Minibinder design against a Mycobacteriales HicB family protein

The target is a protein of the HicB family toxin-antitoxin system from Mycobacteriales.

Target sequence: MNKTYEVRVTRDGRWWMVRIPELDELTQARRIGEVPRMAREAVALHLGVPVDRVAVEVTIEVADLPVSELIRAVLEHRSRAEELAKQALAESKSLARELASRDVPMRDIGEMLHLSHQRVHQLVEK

Starting binder sequence: SKAEELLKAGQAVSKLQKEVVEIAMKDKGENAEEIEKESEKLFIILNKLKRKLYAQAFKEAAQ

The two are predicted to dock like this:
Amino acid sequence: MNKTYEVRVTRDGRWWMVRIPELDELTQARRIGEVPRMAREAVALHLGVPVDRVAVEVTIEVADLPVSELIRAVLEHRSRAEELAKQALAESKSLARELASRDVPMRDIGEMLHLSHQRVHQLVEK
Amino acid sequence: SKAEELLKAGQAVSKLQKEVVEIAMKDKGENAEEIEKESEKLFIILNKLKRKLYAQAFKEAAQ
């Protein structure tokens, strides 16, 4: 694989400005998802090589926001929320089965766990 | 070669496109909105053209 080019992305009006400082290249994109393509095309044309041989590393800068750090925090918190949801499901399943084994009616289990009768039935069935 | 000529043309279009972007960024005066609209139109046209030139150059080189 060839060298990876650093790409700096900023917001200017309705455009994402796409800069490749090493090559003194500049292009733009309407949507953030288009940035890698626009950057790779600019580098490919500058060097005269096929675009599939170009690697880029994109850094997004929005005013004075530490975007990379904030995105990391958001994704970390989302991951933790998913783990907690998984744990709560496992605990609900375990408790529903314990209550069912003690002859608590499924309807009452649902009211105790704040789950529908259908949902309790699903948890107890395996 | 024809592939080399197409690549050079694409590079020239890309250079022009960069200049259009730079001009639009500098103009913050009373006509800034109109200049941004016209530069956006030109950017789109140049982008389509450079992509066509690049694709034709790649196709030509693969012969």

All structures and changes in binding described here are computed predictions, not laboratory measurements.

The first candidate makes the replacement Arg51Asp in the parent, meaning the best design so far, here the starting binder. Arg51, on binder helix 2, forms a salt bridge with target Glu41 and lies near the like-charged target Arg37. The replacement is predicted to impair binding. The model cannot place this candidate reliably. Aspartate could relieve repulsion from Arg37, but trading the salt bridge for a negative charge beside Glu41 probably costs more.

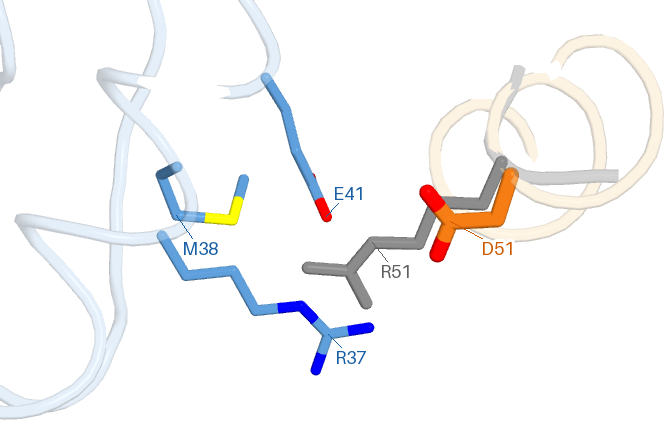
Arg51Asp beside target Arg37, Met38 and Glu41, with the old side chain in gray, the new one in orange and target residues in blue. Each close-up shows one of several predicted models, with close polar atoms joined by dashes; the description keeps to bonds found in a majority of the models.

Gln17His + Lys50Leu alters both binder helices. Gln17, on helix 1, grazes target Thr27, while Lys50, on helix 2, rests against target Leu45. The candidate ranks lower than the parent. Its docking is too uncertain to reveal new contacts, and neither replacement can be singled out as the cause.

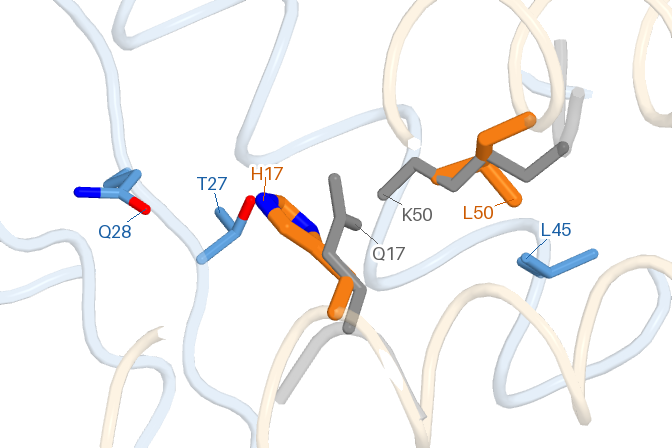
Gln17His + Lys50Leu with target Thr27, Gln28 and Leu45.

Next is Lys18Arg + Glu40Val. Lys18, on helix 1, pairs with target Asp24, hydrogen-bonds to its backbone and lies against target Leu26. Glu40, on helix 2, contacts target Trp15 and forms a salt bridge with target Arg30. Predicted binding is reduced, and no dependable arrangement emerges. Valine cannot keep the salt bridge and suits a helix poorly, which may explain the loss, although the bulkier arginine could also contribute.

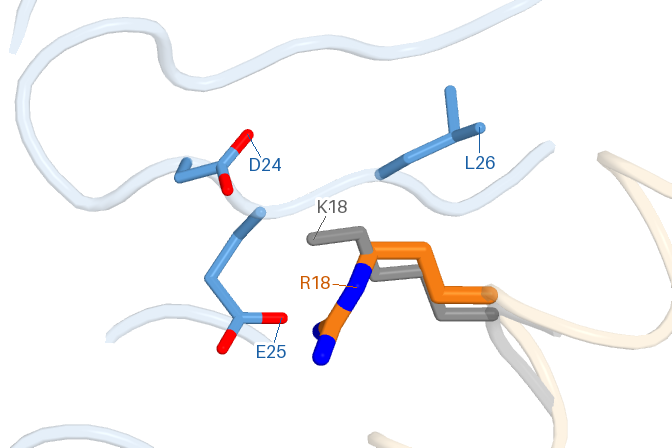
Lys18Arg overlaid on the parent's pose, near target Asp24, Glu25 and Leu26.

Val21Glu + Glu22Asp changes neighbors on helix 1. Val21 sits against target Leu26 and Gln28, whereas Glu22 only brushes Leu26. By the model, this candidate is less likely to bind. Its position on the target is unresolved. Putting a charge against a leucine is a plausible penalty, as is aspartate's weaker tendency to form a helix, and the two effects cannot be separated.

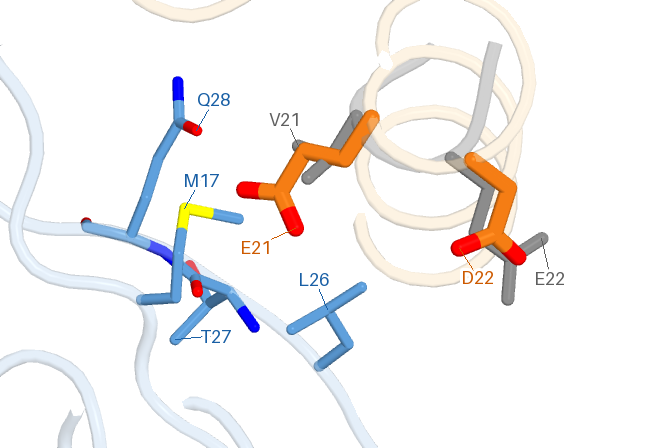
Val21Glu + Glu22Asp overlaid near target Met17, Leu26, Thr27 and Gln28.

Gly10Ile + Gln11Ile lies earlier on helix 1, where Gly10 scarcely reaches target Leu45 and Gln11 both contacts that leucine and hydrogen-bonds to its backbone. Predicted binding is essentially unchanged, so the parent stays. The binder shifts: both isoleucines meet target Glu41, Ile11 and binder Lys15 contact Leu45, and binder Ser14 hydrogen-bonds to Glu41. Meanwhile the Gln11 hydrogen bond disappears, binder Lys18 leaves target Asp24, and binder Val21 leaves target Leu26. Gains and losses appear to cancel.

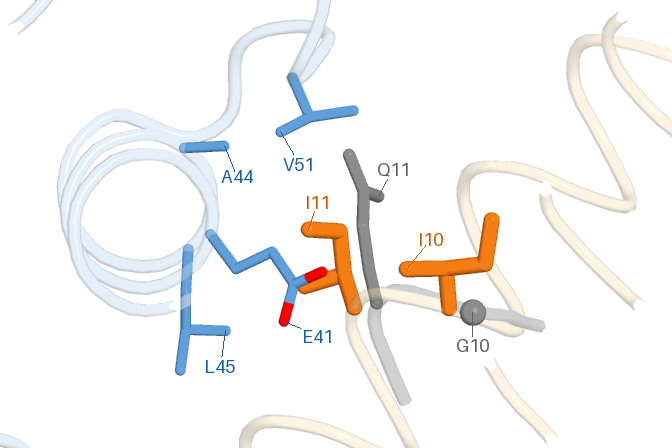
Gly10Ile + Gln11Ile, with the parent laid onto the new pose, near target Glu41, Ala44, Leu45 and Val51.

Gly10Ala adds just a methyl group to the same glycine at the edge of target Leu45. This candidate ranks higher and becomes the parent. Alanine still makes only glancing contact with Leu45, and the salt bridges from binder Lys18 to target Asp24 and binder Glu40 to target Arg30 are lost, so the contacts do not explain the gain. A likely reason is that alanine steadies the helix better than flexible glycine does.

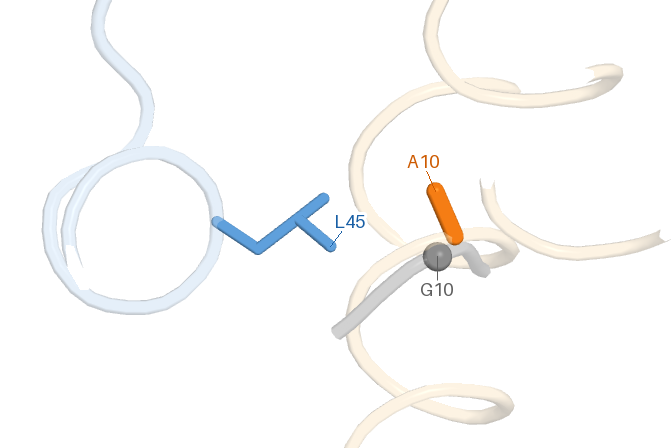
Gly10Ala next to target Leu45.

Glu40Phe replaces a helix 2 glutamate that, in this parent, forms a salt bridge with target Arg14 and leans on target Trp15. Predicted binding is sharply reduced. The model finds no trustworthy placement for the candidate. Although a phenyl ring could in principle stack on tryptophan, this result and the earlier candidate containing Glu40Val suggest that an acid better suits a patch with arginines nearby.

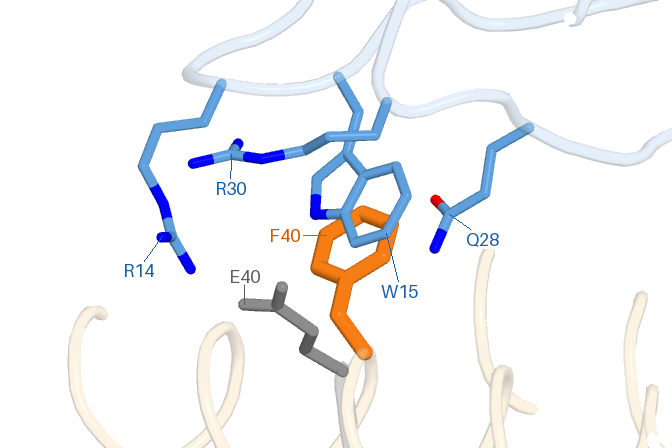
Glu40Phe overlaid near target Arg14, Trp15, Gln28 and Arg30.

Met25Arg + Asn47Lys introduces two positive charges. Met25, on helix 1, nestles against target Met17 and Leu26, and Asn47, on helix 2, lightly touches target Met38 and Glu41. The pair ranks far lower than the parent. With no reliable complex to inspect, the reason is tentative: charged groups may fit badly against these largely hydrophobic neighbors, at either position or both.

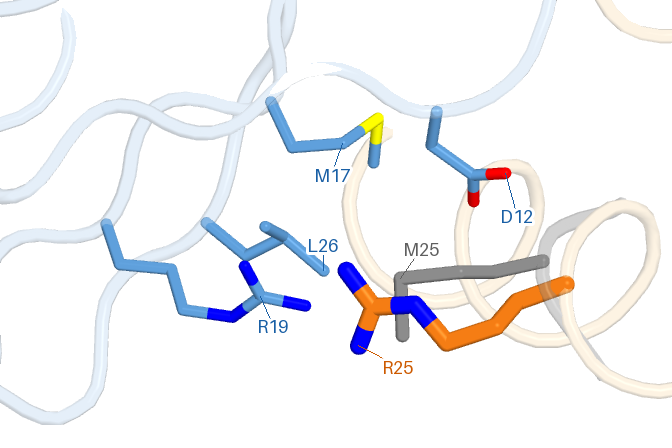
Met25Arg overlaid near target Asp12, Met17, Arg19 and Leu26.

Tyr54Phe removes a hydroxyl group on helix 2. The tyrosine lies against target Leu45 and hydrogen-bonds to the backbone of target Val49 and Val51. The replacement is predicted to improve binding and is carried forward with Ala10. Phe54 fits against target Ala44, Leu45 and Val51, suggesting that this patch rewards nonpolar packing more than those hydrogen bonds. Distant adjustments may also matter, as binder Lys18 moves from the backbone of target Asp24 to target Glu25 and the backbone of Leu26.

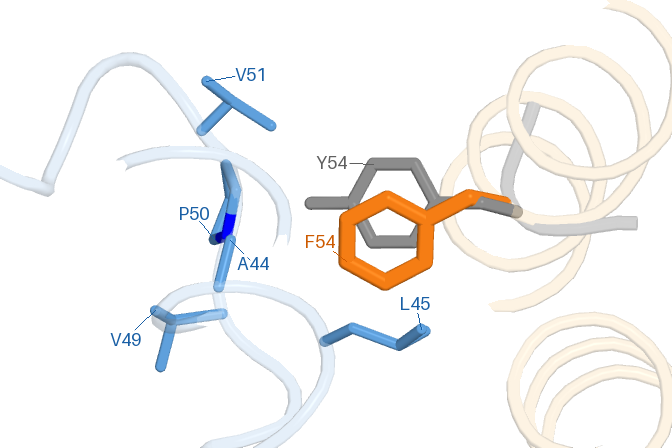
Tyr54Phe among target Ala44, Leu45, Val49, Pro50 and Val51.

Asn47Thr + Phe54Tyr restores that hydroxyl alongside another helix 2 replacement. In the parent, Asn47 contacts target Met38, and Phe54 covers target Ala44, Leu45 and Val51. The model makes this candidate less likely to bind. Thr47 hardly reaches Met38, while Tyr54 regains a hydrogen bond to the Val51 backbone but loses Ala44. This agrees with a preference for phenylalanine, though threonine may share responsibility.

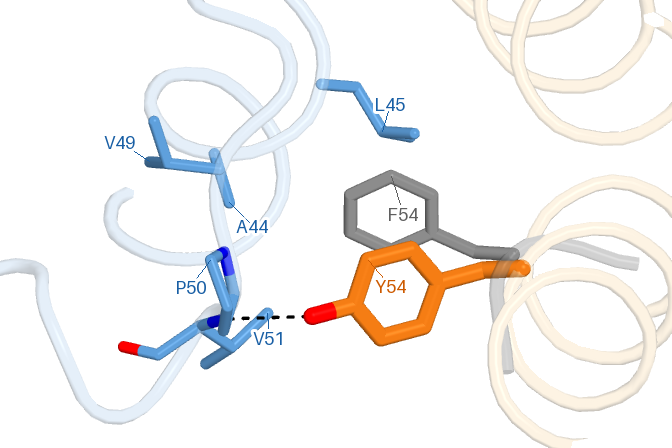
Phe54Tyr among target Ala44, Leu45, Val49, Pro50 and Val51.

Ser14Tyr + Ala24Arg enlarges two small residues on helix 1. Ser14 only skims target Leu45, and Ala24 has no consistent contact with the target. Predicted binding is improved, and both replacements join the parent. Tyr14 lies against target Glu25, Ala42 and Leu45, and hydrogen-bonds to Glu25 and the backbone of target Leu26. Arg24 forms a salt bridge with target Asp12, rests on target Trp15 and hydrogen-bonds to target Gln28. Both seem to reach unused surface with matching chemistry, but neither is tested alone, so their shares of the gain are unknown.

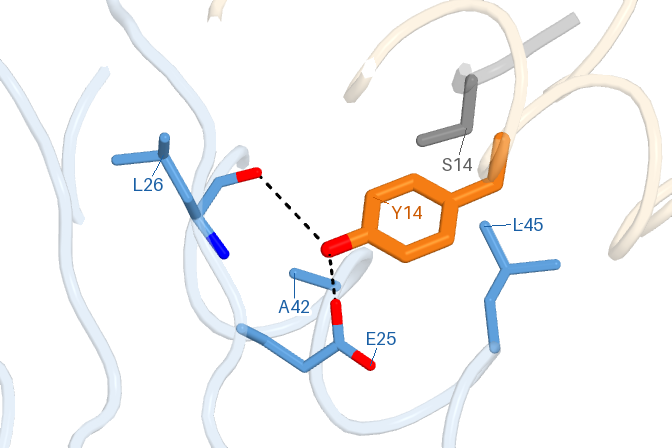
Ser14Tyr with target Glu25, Leu26, Ala42 and Leu45.

Val21Thr exchanges a methyl for a hydroxyl where helix 1 meets target Leu26 and Gln28. The candidate ranks about level with the parent, which keeps its valine. Threonine touches the same two residues. Its similar branched shape probably preserves the fit, so modest, uncharged polarity appears tolerable here.

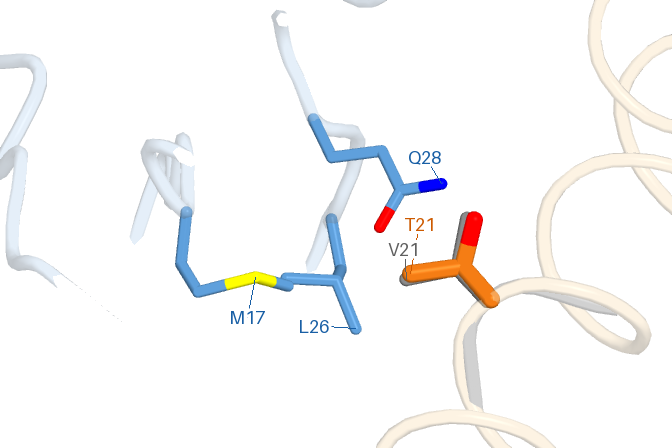
Val21Thr beside target Met17, Leu26 and Gln28.

Glu36Phe replaces a helix 2 residue that hydrogen-bonds to target Trp15. It is predicted to impair binding greatly. Phe36 finds no lasting contact with the target, while binder Glu40 takes over the hydrogen bond and binder Phe43 gains contact with Trp15. An unpartnered hydrophobic ring and the loss of negative charge near the target's arginines may both hurt, though the contacts alone do not account for so large a drop.

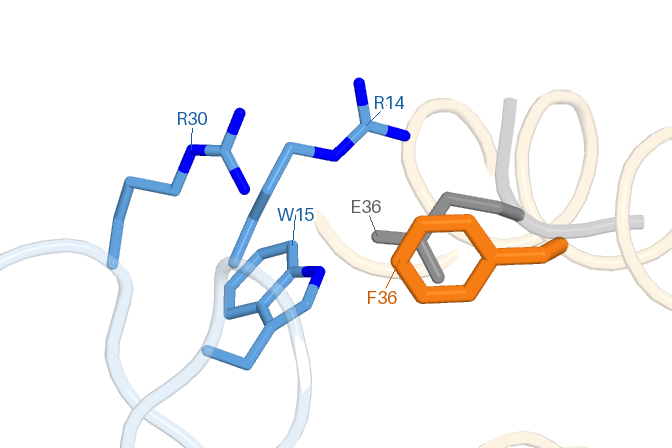
Glu36Phe with target Arg14, Trp15 and Arg30.

Ala10Val puts a branched side chain on helix 1 where alanine just brushes target Leu45. This candidate ranks far lower. Val10 makes fuller contact with Leu45, but binder Leu7 loses target Gly48 and binder Lys28 loses its salt bridge to target Asp12. Branching close to the backbone is unfavorable in a helix, and the added bulk may also nudge the binder out of position.

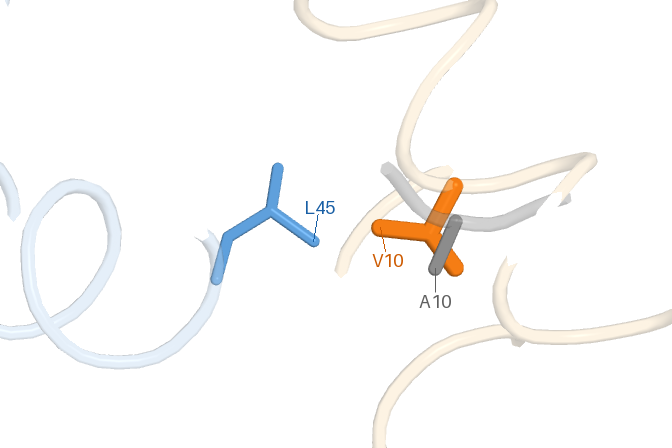
Ala10Val next to target Leu45.

Phe43Thr shrinks a helix 2 residue whose ring lies across target Gln28 and Met38. By the model, binding becomes much less likely. Thr43 retains only a faint contact with Gln28. Farther along the helix, binder Lys50 loses a salt bridge to target Glu41, and binder Arg51 no longer rests on target Arg37. The ring probably fills a space that threonine cannot, helping to seat the helix.

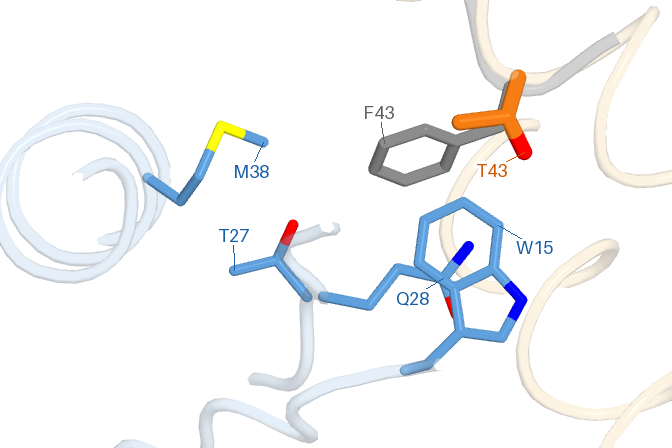
Phe43Thr with target Trp15, Thr27, Gln28 and Met38.

Ala10Leu places a longer side chain at the alanine bordering target Leu45. Predicted binding is reduced. Leu10 settles against Leu45, but binder Lys50 loses its own contact there, and the link from binder Lys28 to target Asp12 breaks. Some contacts form elsewhere, including binder Phe43 with target Trp15. Since leucine suits helices well, its size is the more likely problem.

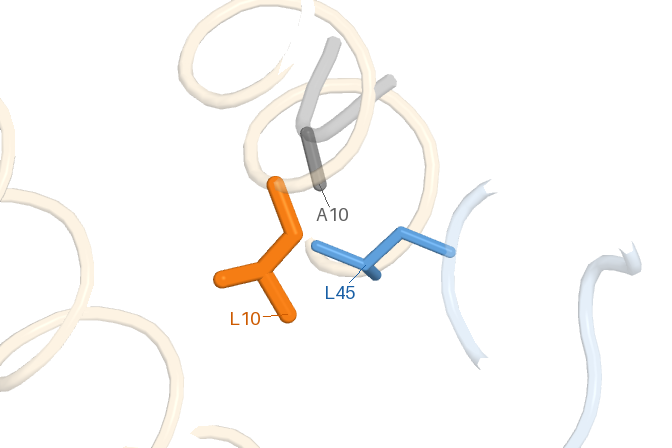
Ala10Leu next to target Leu45.

Ala10Met substitutes a flexible, unbranched chain for the same alanine, with its slight touch on target Leu45. The candidate ranks lower, and the parent stays. Met10 contacts Leu45, but binder Lys28 again loses target Asp12, and binder Phe54 loses target Ala44. Even flexible bulk seems to disturb this arrangement. The earlier isoleucine at this position breaks even, but in a different parent, with a second replacement and a shifted pose.

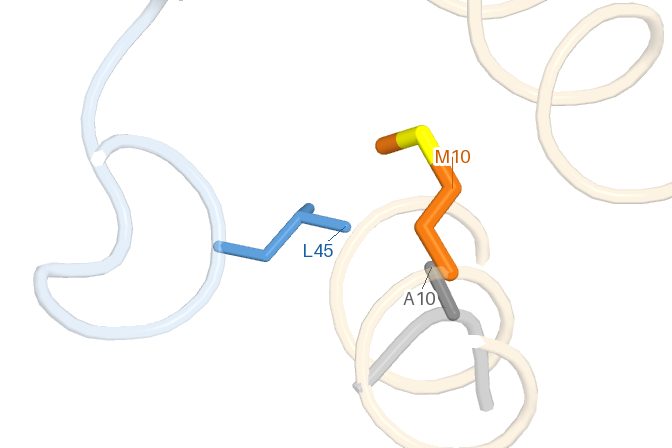
Ala10Met next to target Leu45.

The best design overall carries Gly10Ala + Ser14Tyr + Ala24Arg + Tyr54Phe. It ranks far higher than the starting binder, and its interface is predicted with confidence.

Final binder sequence: SKAEELLKAAQAVYKLQKEVVEIRMKDKGENAEEIEKESEKLFIILNKLKRKLFAQAFKEAAQ

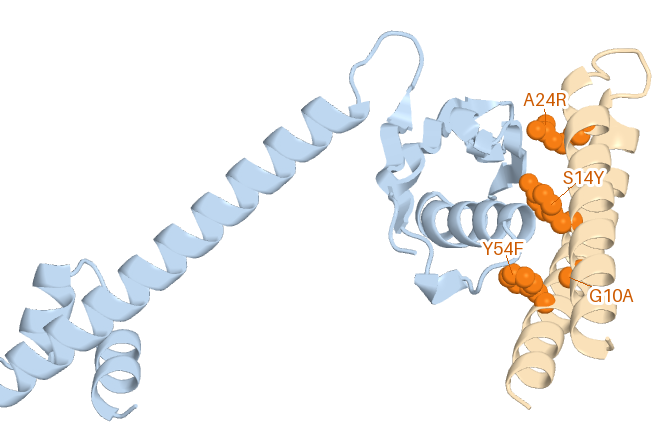
The final complex, with the target in pale blue, the binder in pale orange and side chains that differ from the start as orange spheres.

The predictions favor a binder that lays aromatic rings on the target's exposed hydrophobic surface. Binder Phe54 covers target Ala44, Leu45 and Val51, where it is preferred to tyrosine, and binder Phe43 covers target Gln28 and Met38. Binder Tyr14 and Arg24 are favored as a pair, combining packing with polar bonds, the tyrosine between target Glu25 and Leu45 and the arginine at target Asp12, Trp15 and Gln28. Binder position 21 accepts a compact valine or threonine, and position 10 does best with a small, helix-forming alanine.

Around these, the predictions favor keeping binder Arg51 opposite target Glu41, and binder Glu36 and Glu40 near target Trp15 and its neighboring arginines. Binder Lys18, Met25 and Lys50 also contribute contacts, although the case for keeping them rests on combined replacements. The changes to avoid are reversing the charge at position 51, putting hydrophobic residues at 36 or 40, shrinking the ring at 43, adding bulk at 10 and, less certainly, introducing charge at 21 or 25.